Target, a haloacid dehalogenase from Gammaproteobacteria: MLNQKIISPTRYAFFDVDDTVISMKSMFSFMDLYFEYYPNKVLQQQFNDKMNALIQNDTKWEIANTIYYSYFKNFSISNVNTACQKWFSKYASDKSRFYHKNVLKRLRQHQSEGAVCVFVSGSFRELLQPIANELSVKHILSINLERKDFMYTGNIIPPQTIGVGKARALTEFIEDKQADANQCFAYGDDISDIPMLEIVGNPIAVSGGRRLEAYANSLGWQVINP

Starting binder, a nanobody (VHH): QVQLQESGGGLVQAGGSLRLSCAASERNPSILAMGWFRQGPGKEREFAAAIIWLAGRTYYADSVKGRFTISRDNDKNTVYLQMNSLKPDDTAVYYCAALESFYELRMKRIEEIYYWGQGTQVTVSS

The two are predicted to dock like this:
């Protein structure tokens, strides 16, 4: 028996979700749908005004992400879960439009080669879970929301998976699994994904005509079309 | 708190070589890269080389490409800078740094680097 020697470490492929795996941004579309099912016109207007102001002021990603989740204060966990299921039913009904086909092809290729795929996202776990289930993704590194008395408090449970926080989450995951970062892949579409892309041996930028593509080309990173 | 200890500086003639070392006191998962910066007489501190801790990918300033090589020893939490074909213009204090992200360095955000060594002098005589 010649081949019972060394078990290679598991290879991982890390995927940003919004505008990477899926062809849309999940967080604002979720909040619109949530208020459609659970109306609160005053709160909805406050949310929209605040988030628009943050965008206009080019606010740091981590701060905007924290403020987004602060609006979950006193949302029923049951209602949010129901809205997550409704969101997936609404937007994932047309799979060919919902998913980026070339990113899905890469995800399935990794799985067929025995690699483990992992989502890394500034969105929250409950919204991402149906996507992960459909694509057989077992690991989600995401925002986790603090709960009390069957409601959300509006607080994030650290670590915050945005910007450098995505890179920290990947680092902890890779070290915990004793994986070889040189054999790992990471996929992202935005400047905020660069920290996580920098820490793997196989960074891949998903094209969208953004500043990430220029950065990736300058470093010789692979660029793929969605 | 991560503490960085540099060694290996000194006096060398042009065309010569030196090897710098920088040992980190502990592994900190928030530190994604380590690197070397230098400050020549009357100049601002500038980037020289960096290595991504997990993947081992390296980055170099144009002024040192092909002459300097950065490497790491994960078991010792140590990075090295092999400096070959040294020129008088390479004379500087060399500082080791621990970085939360190399991207922020590329965007010239050196003030956001909080982990620095004390520096080691490299002098290249003609």
């Amino acid at each position: 028996m010649l081949n019972q020697k060394i078990i290679s470490p598991t290879r991982y492929a890390f995927f940003d979700v919004d505008d990477t795996v899926i062809s849309m941004k999940s967080m604002f579309s979720f909040m619109d749908l949530y208020f459609e099912y659970y109306p609160n016109k005053v709160l909805q207007q406050q949310f929209n005004d605040k988030m628009n102001a943050l965008i206009q002021n080019d606010t740091k990603w981590e701060i905007a992400n924290t403020i987004y989740y602060s609006y979950f204060k006193n949302f029923s966990i049951s209602n949010v879960n129901t809205a997550c299921q409704k969101w997936f039913s609404k937007y994932a009904s047309d799979k060919s439009r919902f998913y980026h086909k070339n990113v899905l092809k890469r995800l399935r290729q990794h799985q067929s080669e025995g690699a483990v795929c992992v989502f890394v996202s500034g969105s929250f776990r409950e919204l991402l879970q149906p996507i992960a289930n459909e694509l057989s993704v077992k690991h989600i590194l995401s925002i986790n929301l603090e709960r009390k008395d069957f409601m959300y408090t509006g607080n994030i449970i650290p670590p915050q998976t945005i910007g450098v926080g995505k890179a920290r989450a990947l680092t902890e995951f890779i070290e915990d699994k004793q994986a070889d970062a040189n054999q790992c892949f990471a996929y992202g579409d935005d400047i905020s994904d660069i920290p996580m892309l920098e820490i793997v041996g196989n960074p891949i930028a998903v094209s969208g005509g953004r500043r990430l593509e220029a950065y990736a080309n300058s470093l010789g990173w692979q660029v793929i079309n969605p | 708190q991560v503490q960085l200890q540099e060694s290996g500086g000194g006096l060398v003639q042009a065309g010569g070589s030196l090897r710098l070392s920088c040992a980190a006191s502990e592994r900190n998962p928030s530190i994604l890269a380590m690197g070397w910066f230098r400050q020549g007489p009357g100049k601002e501190r500038e980037f020289a080389a960096a290595i991504i801790w997990l993947a081992g990918r390296t980055y170099y300033a144009d002024s040192v490409k092909g002459r300097f090589t950065i490497s790491r020893d994960n078991d010792k939490n140590t990075v090295y800078l092999q400096m070959n074909s040294l020129k008088p213009d390479d004379t500087a204090v060399y500082y080791c740094a621990a970085l939360e992200s190399f991207y922020e360095l590329r965007m010239k955000r050196i003030e956001e680097i909080y982990y620095w060594g004390q520096g080691t002098q490299v002098t290249v005589s003609s």

The site is mostly helical. It combines hydrophobic target residues (Ile174, Ile191, Ile194, Ile199, Tyr215) with charged ones (Arg168, Glu175, Glu198) and a loop at Val200 and Gly201. All three binder CDRs reach it. Numbering is sequential along each chain, not an antibody scheme.

Every complex here is modeled, and every binding outcome is a prediction rather than a measurement. Each trial is compared with the reference, the best design so far, initially the starting binder.

## Trial 1

Ser30Leu/Tyr59Glu/Arg106Val scores far below the reference. In the starting binder, Ser30 grazes target Arg168, Tyr59 rests on Leu219 and Arg106 lies against Tyr215. The variant cannot be placed reliably. Shortening the side chains at 59 and 106 may remove support, but the mutations cannot be judged separately.

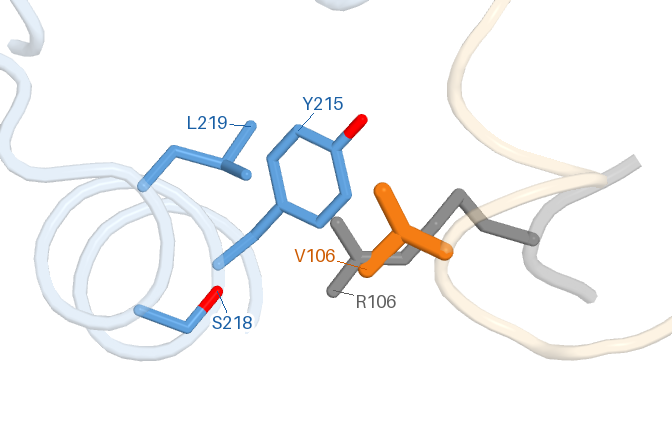
Arg106Val near target Tyr215, Ser218 and Leu219, with the old side chain gray, the new one orange and target residues blue. Throughout, dashed lines are the polar contacts of just the one model drawn; the text counts only contacts that most of the models share.

## Trial 2

With Leu54Phe, predicted binding is much weaker. Binder Leu54, in CDR2, nestles among target Thr171, Ile174, Glu175 and Ala181. The phenylalanine variant has no dependable pose, which suggests that a rigid aromatic ring is too bulky for this space.

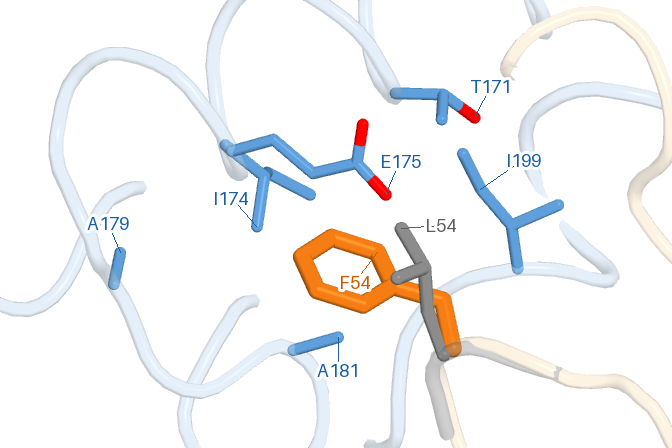
Leu54Phe, laid onto the reference pose, with target Thr171, Ile174, Glu175 and Ala181.

## Trial 3

Tyr59His scores about level with the reference, which stays. The smaller CDR2 ring loses the contact with target Leu219, while binder Pro29 gains one with Glu172. The Leu219 contact appears dispensable.

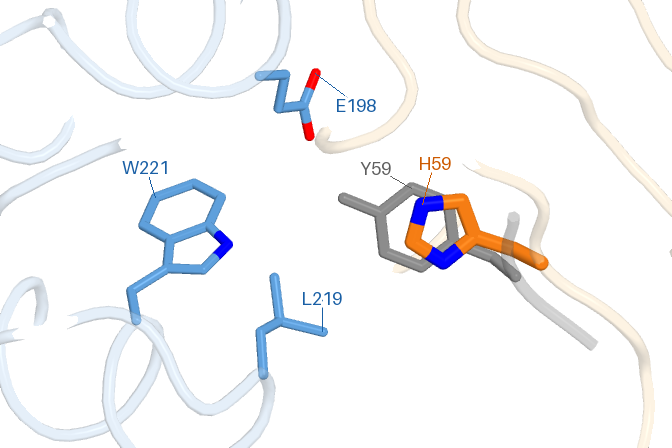
Tyr59His near target Glu198, Leu219 and Trp221.

## Trial 4

Leu54Ile/Ser101Ala/Phe102Leu is a better predicted binder and becomes the reference. Binder Ile54 keeps target Thr171, Ile174 and Glu175 but leaves Ala181. In CDR3, position 101 stays peripheral, and Leu102 makes a backbone hydrogen bond with target Glu198, where phenylalanine only packed.

Binder Arg57 adds hydrogen bonds to target Asn182 and the Ile199 backbone, while binder Ile52 loses Ile199. The extra hydrogen bonding may explain the gain, though no single mutation can take the credit.

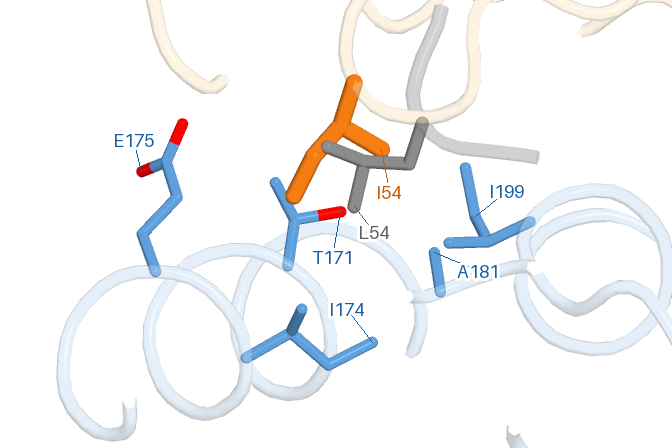
Leu54Ile among target Thr171, Ile174, Glu175, Ala181 and Ile199.

## Trial 5

Ala55Asn leaves predicted affinity about unchanged and is not kept. The new CDR2 amide hydrogen-bonds to the backbone of target Glu198 and Ile199, and binder Ile52 and Ile54 pack more widely. However, binder Arg57 loses its bonds to Asn182 and Ile199, and binder Tyr103 its backbone bond with Glu198. Gains and losses seem to cancel.

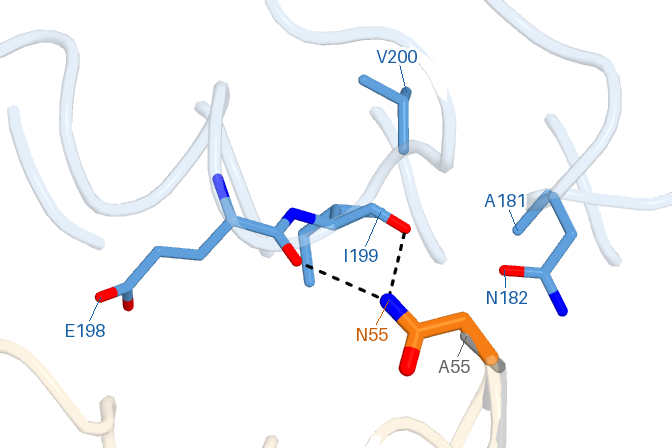
Ala55Asn beside target Asn182, Glu198, Ile199 and Val200.

## Trial 6

For Ala55Asn/Arg57Lys/Arg106Leu, the predicted effect is roughly neutral, so the reference stands. Binder Asn55 again reaches the backbone of target Glu198 and Ile199, while Lys57 keeps only arginine's bond to the Val200 backbone. Leu106 leans on target Tyr215, giving up Arg106's hydrogen bond to it, salt bridge with Glu198 and contact with Leu219. Asparagine may offset some of these losses.

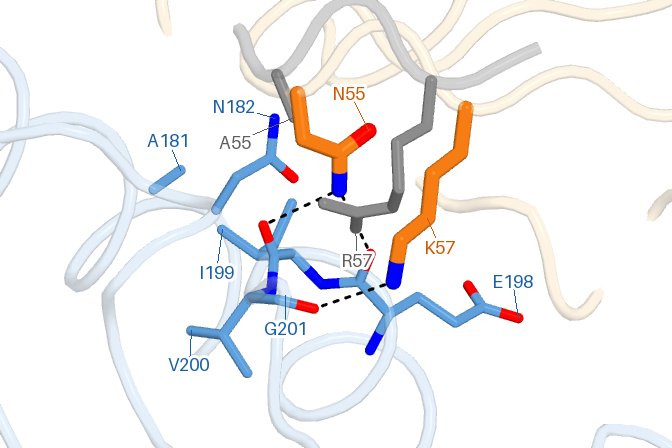
Arg57Lys and Ala55Asn with target Asn182, Glu198, Ile199 and Val200.

## Trial 7

Pro29Lys/Ile54Tyr has much lower predicted affinity. Binder Pro29 only brushes target Arg168 and Glu172, whereas Ile54 sits against Thr171, Ile174 and Glu175. No convincing complex emerges. A second poor result with a ring at 54 fits the idea of limited room, although losing proline could also loosen CDR1.

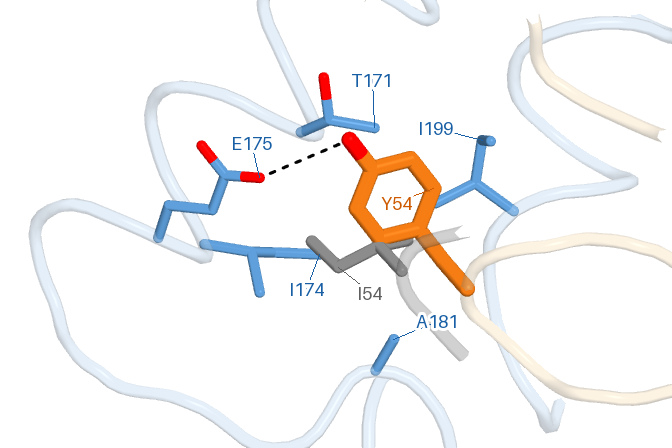
Ile54Tyr among target Thr171, Ile174, Glu175 and Ile199.

## Trial 8

The predicted effect of Ser30Asp/Ala55Asp/Tyr103Ser is strongly negative. The variant's placement is uncertain, so only the old contacts offer clues. Binder Ser30 is marginal, Ala55 makes a backbone bond with target Asn182, and Tyr103 covers Ile194 and Tyr215. Serine cannot replace that hydrophobic surface, and Asp55 could bring negative charge near the target's backbone carbonyls. Either might contribute.

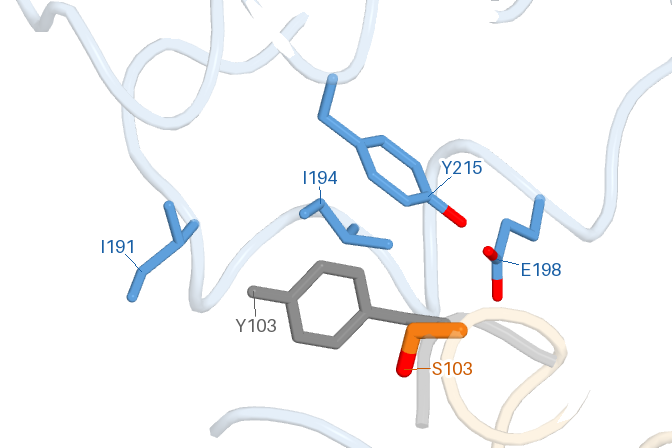
Tyr103Ser facing target Ile191, Ile194, Glu198 and Tyr215.

## Trial 9

Arg27Ala/Ser30Arg/Arg57Glu is a far poorer predicted binder. It yields no trustworthy pose, and each mutation is a plausible cause. Binder Ala27 cannot keep the salt bridge with target Glu175, and Arg30 could be repelled by target Arg168. Glu57 cannot donate the hydrogen bonds that arginine offers the backbone of target Glu198, Ile199 and Val200.

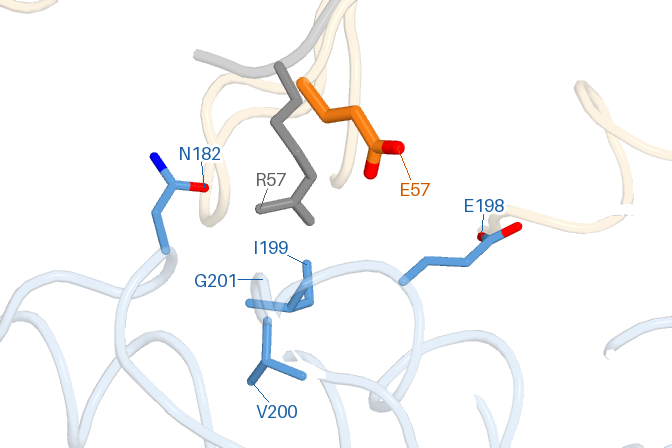
Arg57Glu, laid onto the reference pose, with target Asn182, Glu198, Ile199 and Val200.

## Trial 10

Tyr59His/Glu100Gly scores above the reference and replaces it. Neither residue at binder position 59 holds a lasting target contact. In CDR3, Gly100 gives up glutamate's salt bridge with target Arg168 and just skims Val164. The contacts do not explain the gain. Tyr59His was neutral in an earlier background, which points tentatively to glycine, perhaps through greater loop freedom.

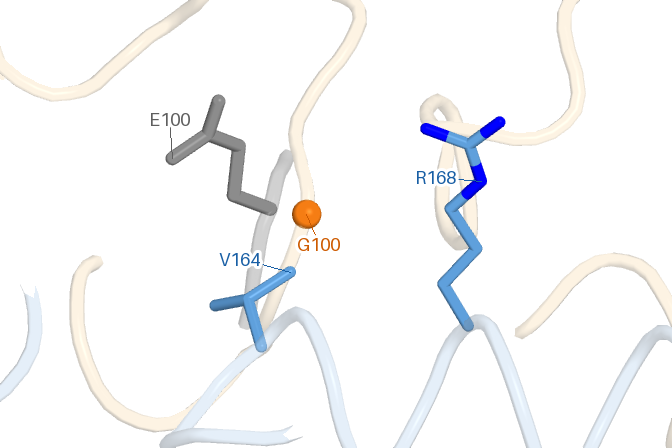
Glu100Gly near target Val164 and Arg168.

## Trial 11

Arg57Lys alone lowers predicted affinity and is dropped. Binder Arg57 hydrogen-bonds to target Asn182 and the backbone of Glu198, Ile199 and Val200, while lysine retains only Val200. Both are positive, so the difference probably lies in arginine's broad guanidinium group, which can serve several acceptors at once. Accompanying mutations may have masked this cost in trial 6.

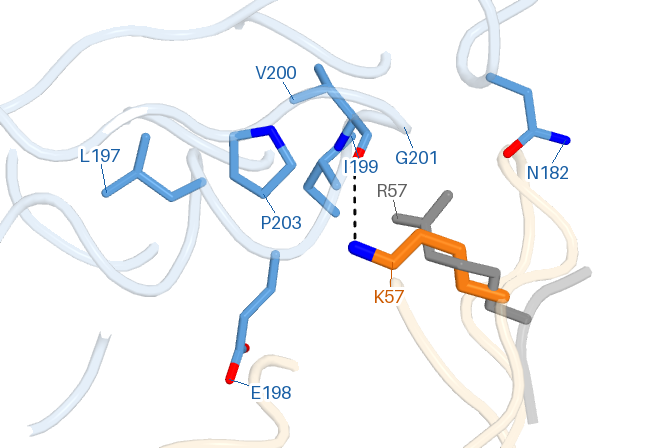
Arg57Lys beside target Asn182, Glu198, Ile199 and Val200.

## Trial 12

Predicted binding is stronger with Leu99Ala, making it the new reference. This CDR3 position has no persistent target contact before or after. Elsewhere, binder Leu102 gains packing with target Glu198, and binder Glu104 with Val164. Binder Tyr103 loses Ile191, and Arg106 loses Leu219 and its Glu198 salt bridge. The benefit seems indirect, possibly from the smaller side chain letting the loop resettle.

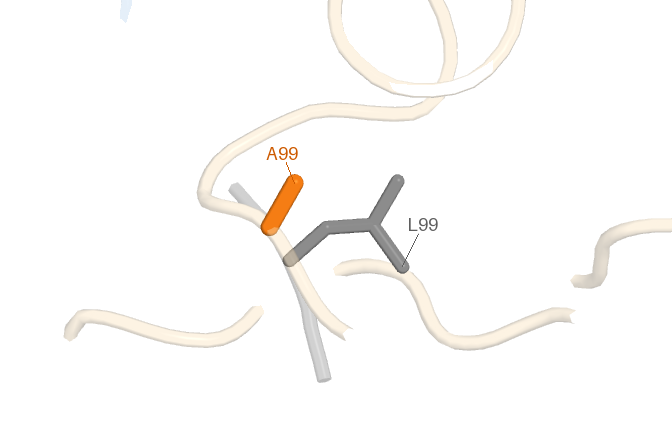
Leu99Ala, with no target residue close enough to be drawn.

## Trial 13

Arg57Lys/Gly100Ser scores far below the reference. Binder Lys57 again keeps only the bond to the target Val200 backbone. Ser100 presses against target Val164 as binder Glu104 loses that contact. The drop is larger than for Arg57Lys alone, hinting that serine adds a cost, though the reference has since changed.

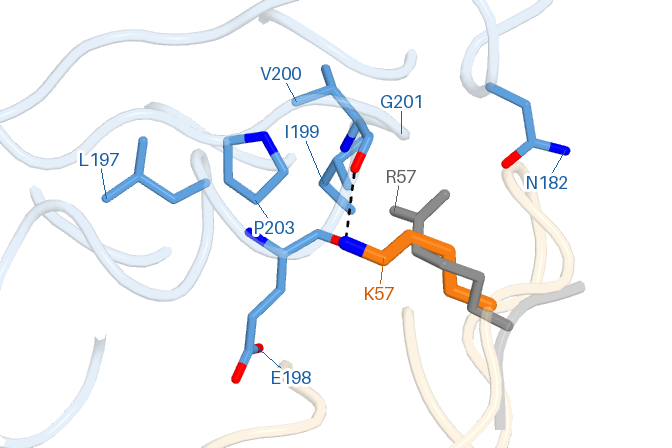
Arg57Lys with target Asn182, Glu198, Ile199, Val200 and Gly201.

## Trial 14

Gly100Tyr/Tyr103Met gives much weaker predicted binding. Binder Met103 preserves tyrosine's contacts with target Ile194, Tyr215 and Glu198, though perhaps with a poorer fit. Tyr100 meets target Val164, which binder Glu104 again loses, and binder Arg57 stops packing against Val200. A side chain at 100 may disturb CDR3, but its effect is not separated from that of losing the ring at 103.

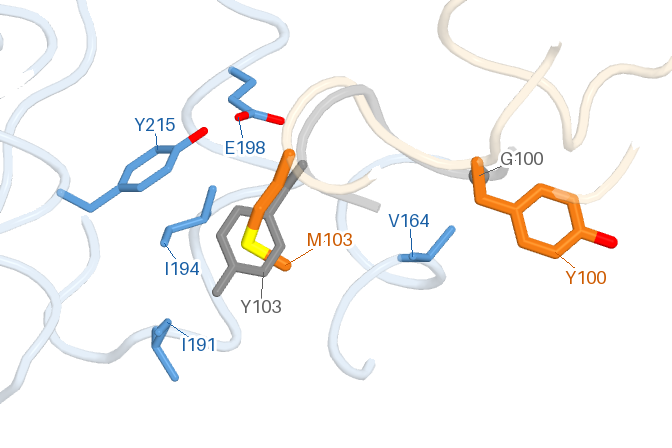
Tyr103Met and Gly100Tyr with target Val164, Ile194, Glu198 and Tyr215.

## Trial 15

The predicted effect of Met34Ser/Ala55Asn is positive, and both mutations are kept. Binder position 34, in CDR1, makes no stable target contact either way. Asn55 trades the backbone bond with target Asn182 for hydrogen bonds to the backbone of Glu198 and Ile199. Binder Ile54 gains Ile199, while Arg57 loses its Ile199 bond and Val200 packing. Ala55Asn alone was neutral earlier, so the gain may depend on Ser34 or on the mutations kept since.

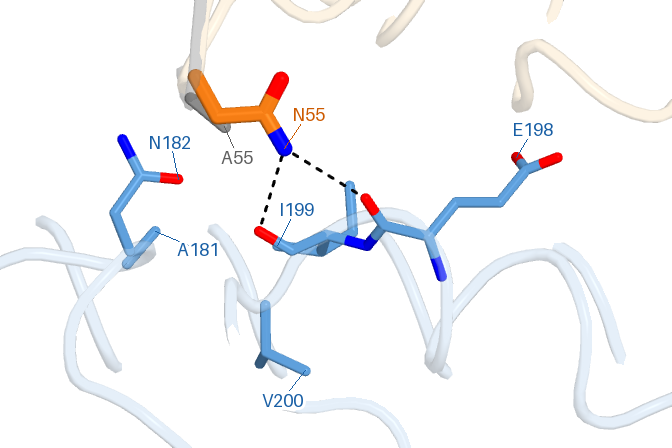
Ala55Asn near target Ala181, Asn182, Glu198 and Ile199.

## The best design

The trial 15 variant is best overall, with a confidently modeled interface and much higher predicted affinity than the start. It carries Met34Ser/Leu54Ile/Ala55Asn/Tyr59His/Leu99Ala/Glu100Gly/Ser101Ala/Phe102Leu.

Final sequence: QVQLQESGGGLVQAGGSLRLSCAASERNPSILASGWFRQGPGKEREFAAAIIWINGRTHYADSVKGRFTISRDNDKNTVYLQMNSLKPDDTAVYYCAAAGALYELRMKRIEEIYYWGQGTQVTVSS

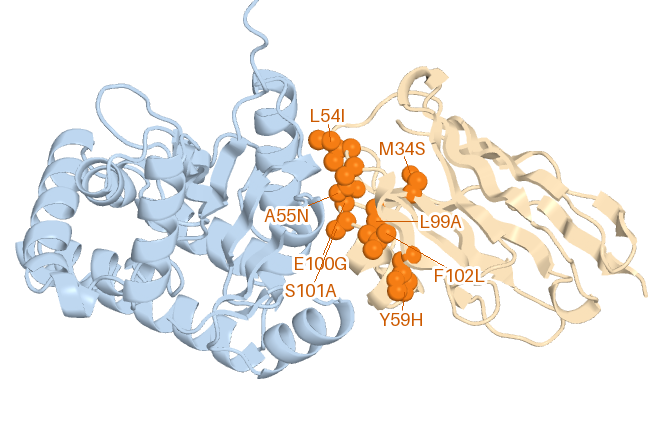
The final complex, with the target pale blue, the binder pale orange and side chains that differ from the start as orange spheres.

## What this target wants

The predictions favor hydrogen-bond donors facing the target backbone from Glu198 to Val200. Arginine at binder position 57 has the clearest support, with asparagine compatible beside it at 55. Binder position 54 suits a branched aliphatic side chain against target Thr171, Ile174 and Ile199.

In CDR3, the favored design lays Tyr103 over target Ile191, Ile194 and Tyr215, and both Leu102 and Tyr103 make backbone hydrogen bonds with Glu198. It also retains binder Arg27's salt bridge with target Glu175, although neither Arg27 nor Tyr103 was changed alone. Small residues are favored at binder position 99 and probably 100, while Tyr59 and the Glu100 salt bridge appear expendable.

The predictions argue against aromatic rings at 54 and lysine at 57. Less certainly, since these come from combined mutations, they disfavor acids at 55 or 57, replacing Tyr103 and enlarging Gly100.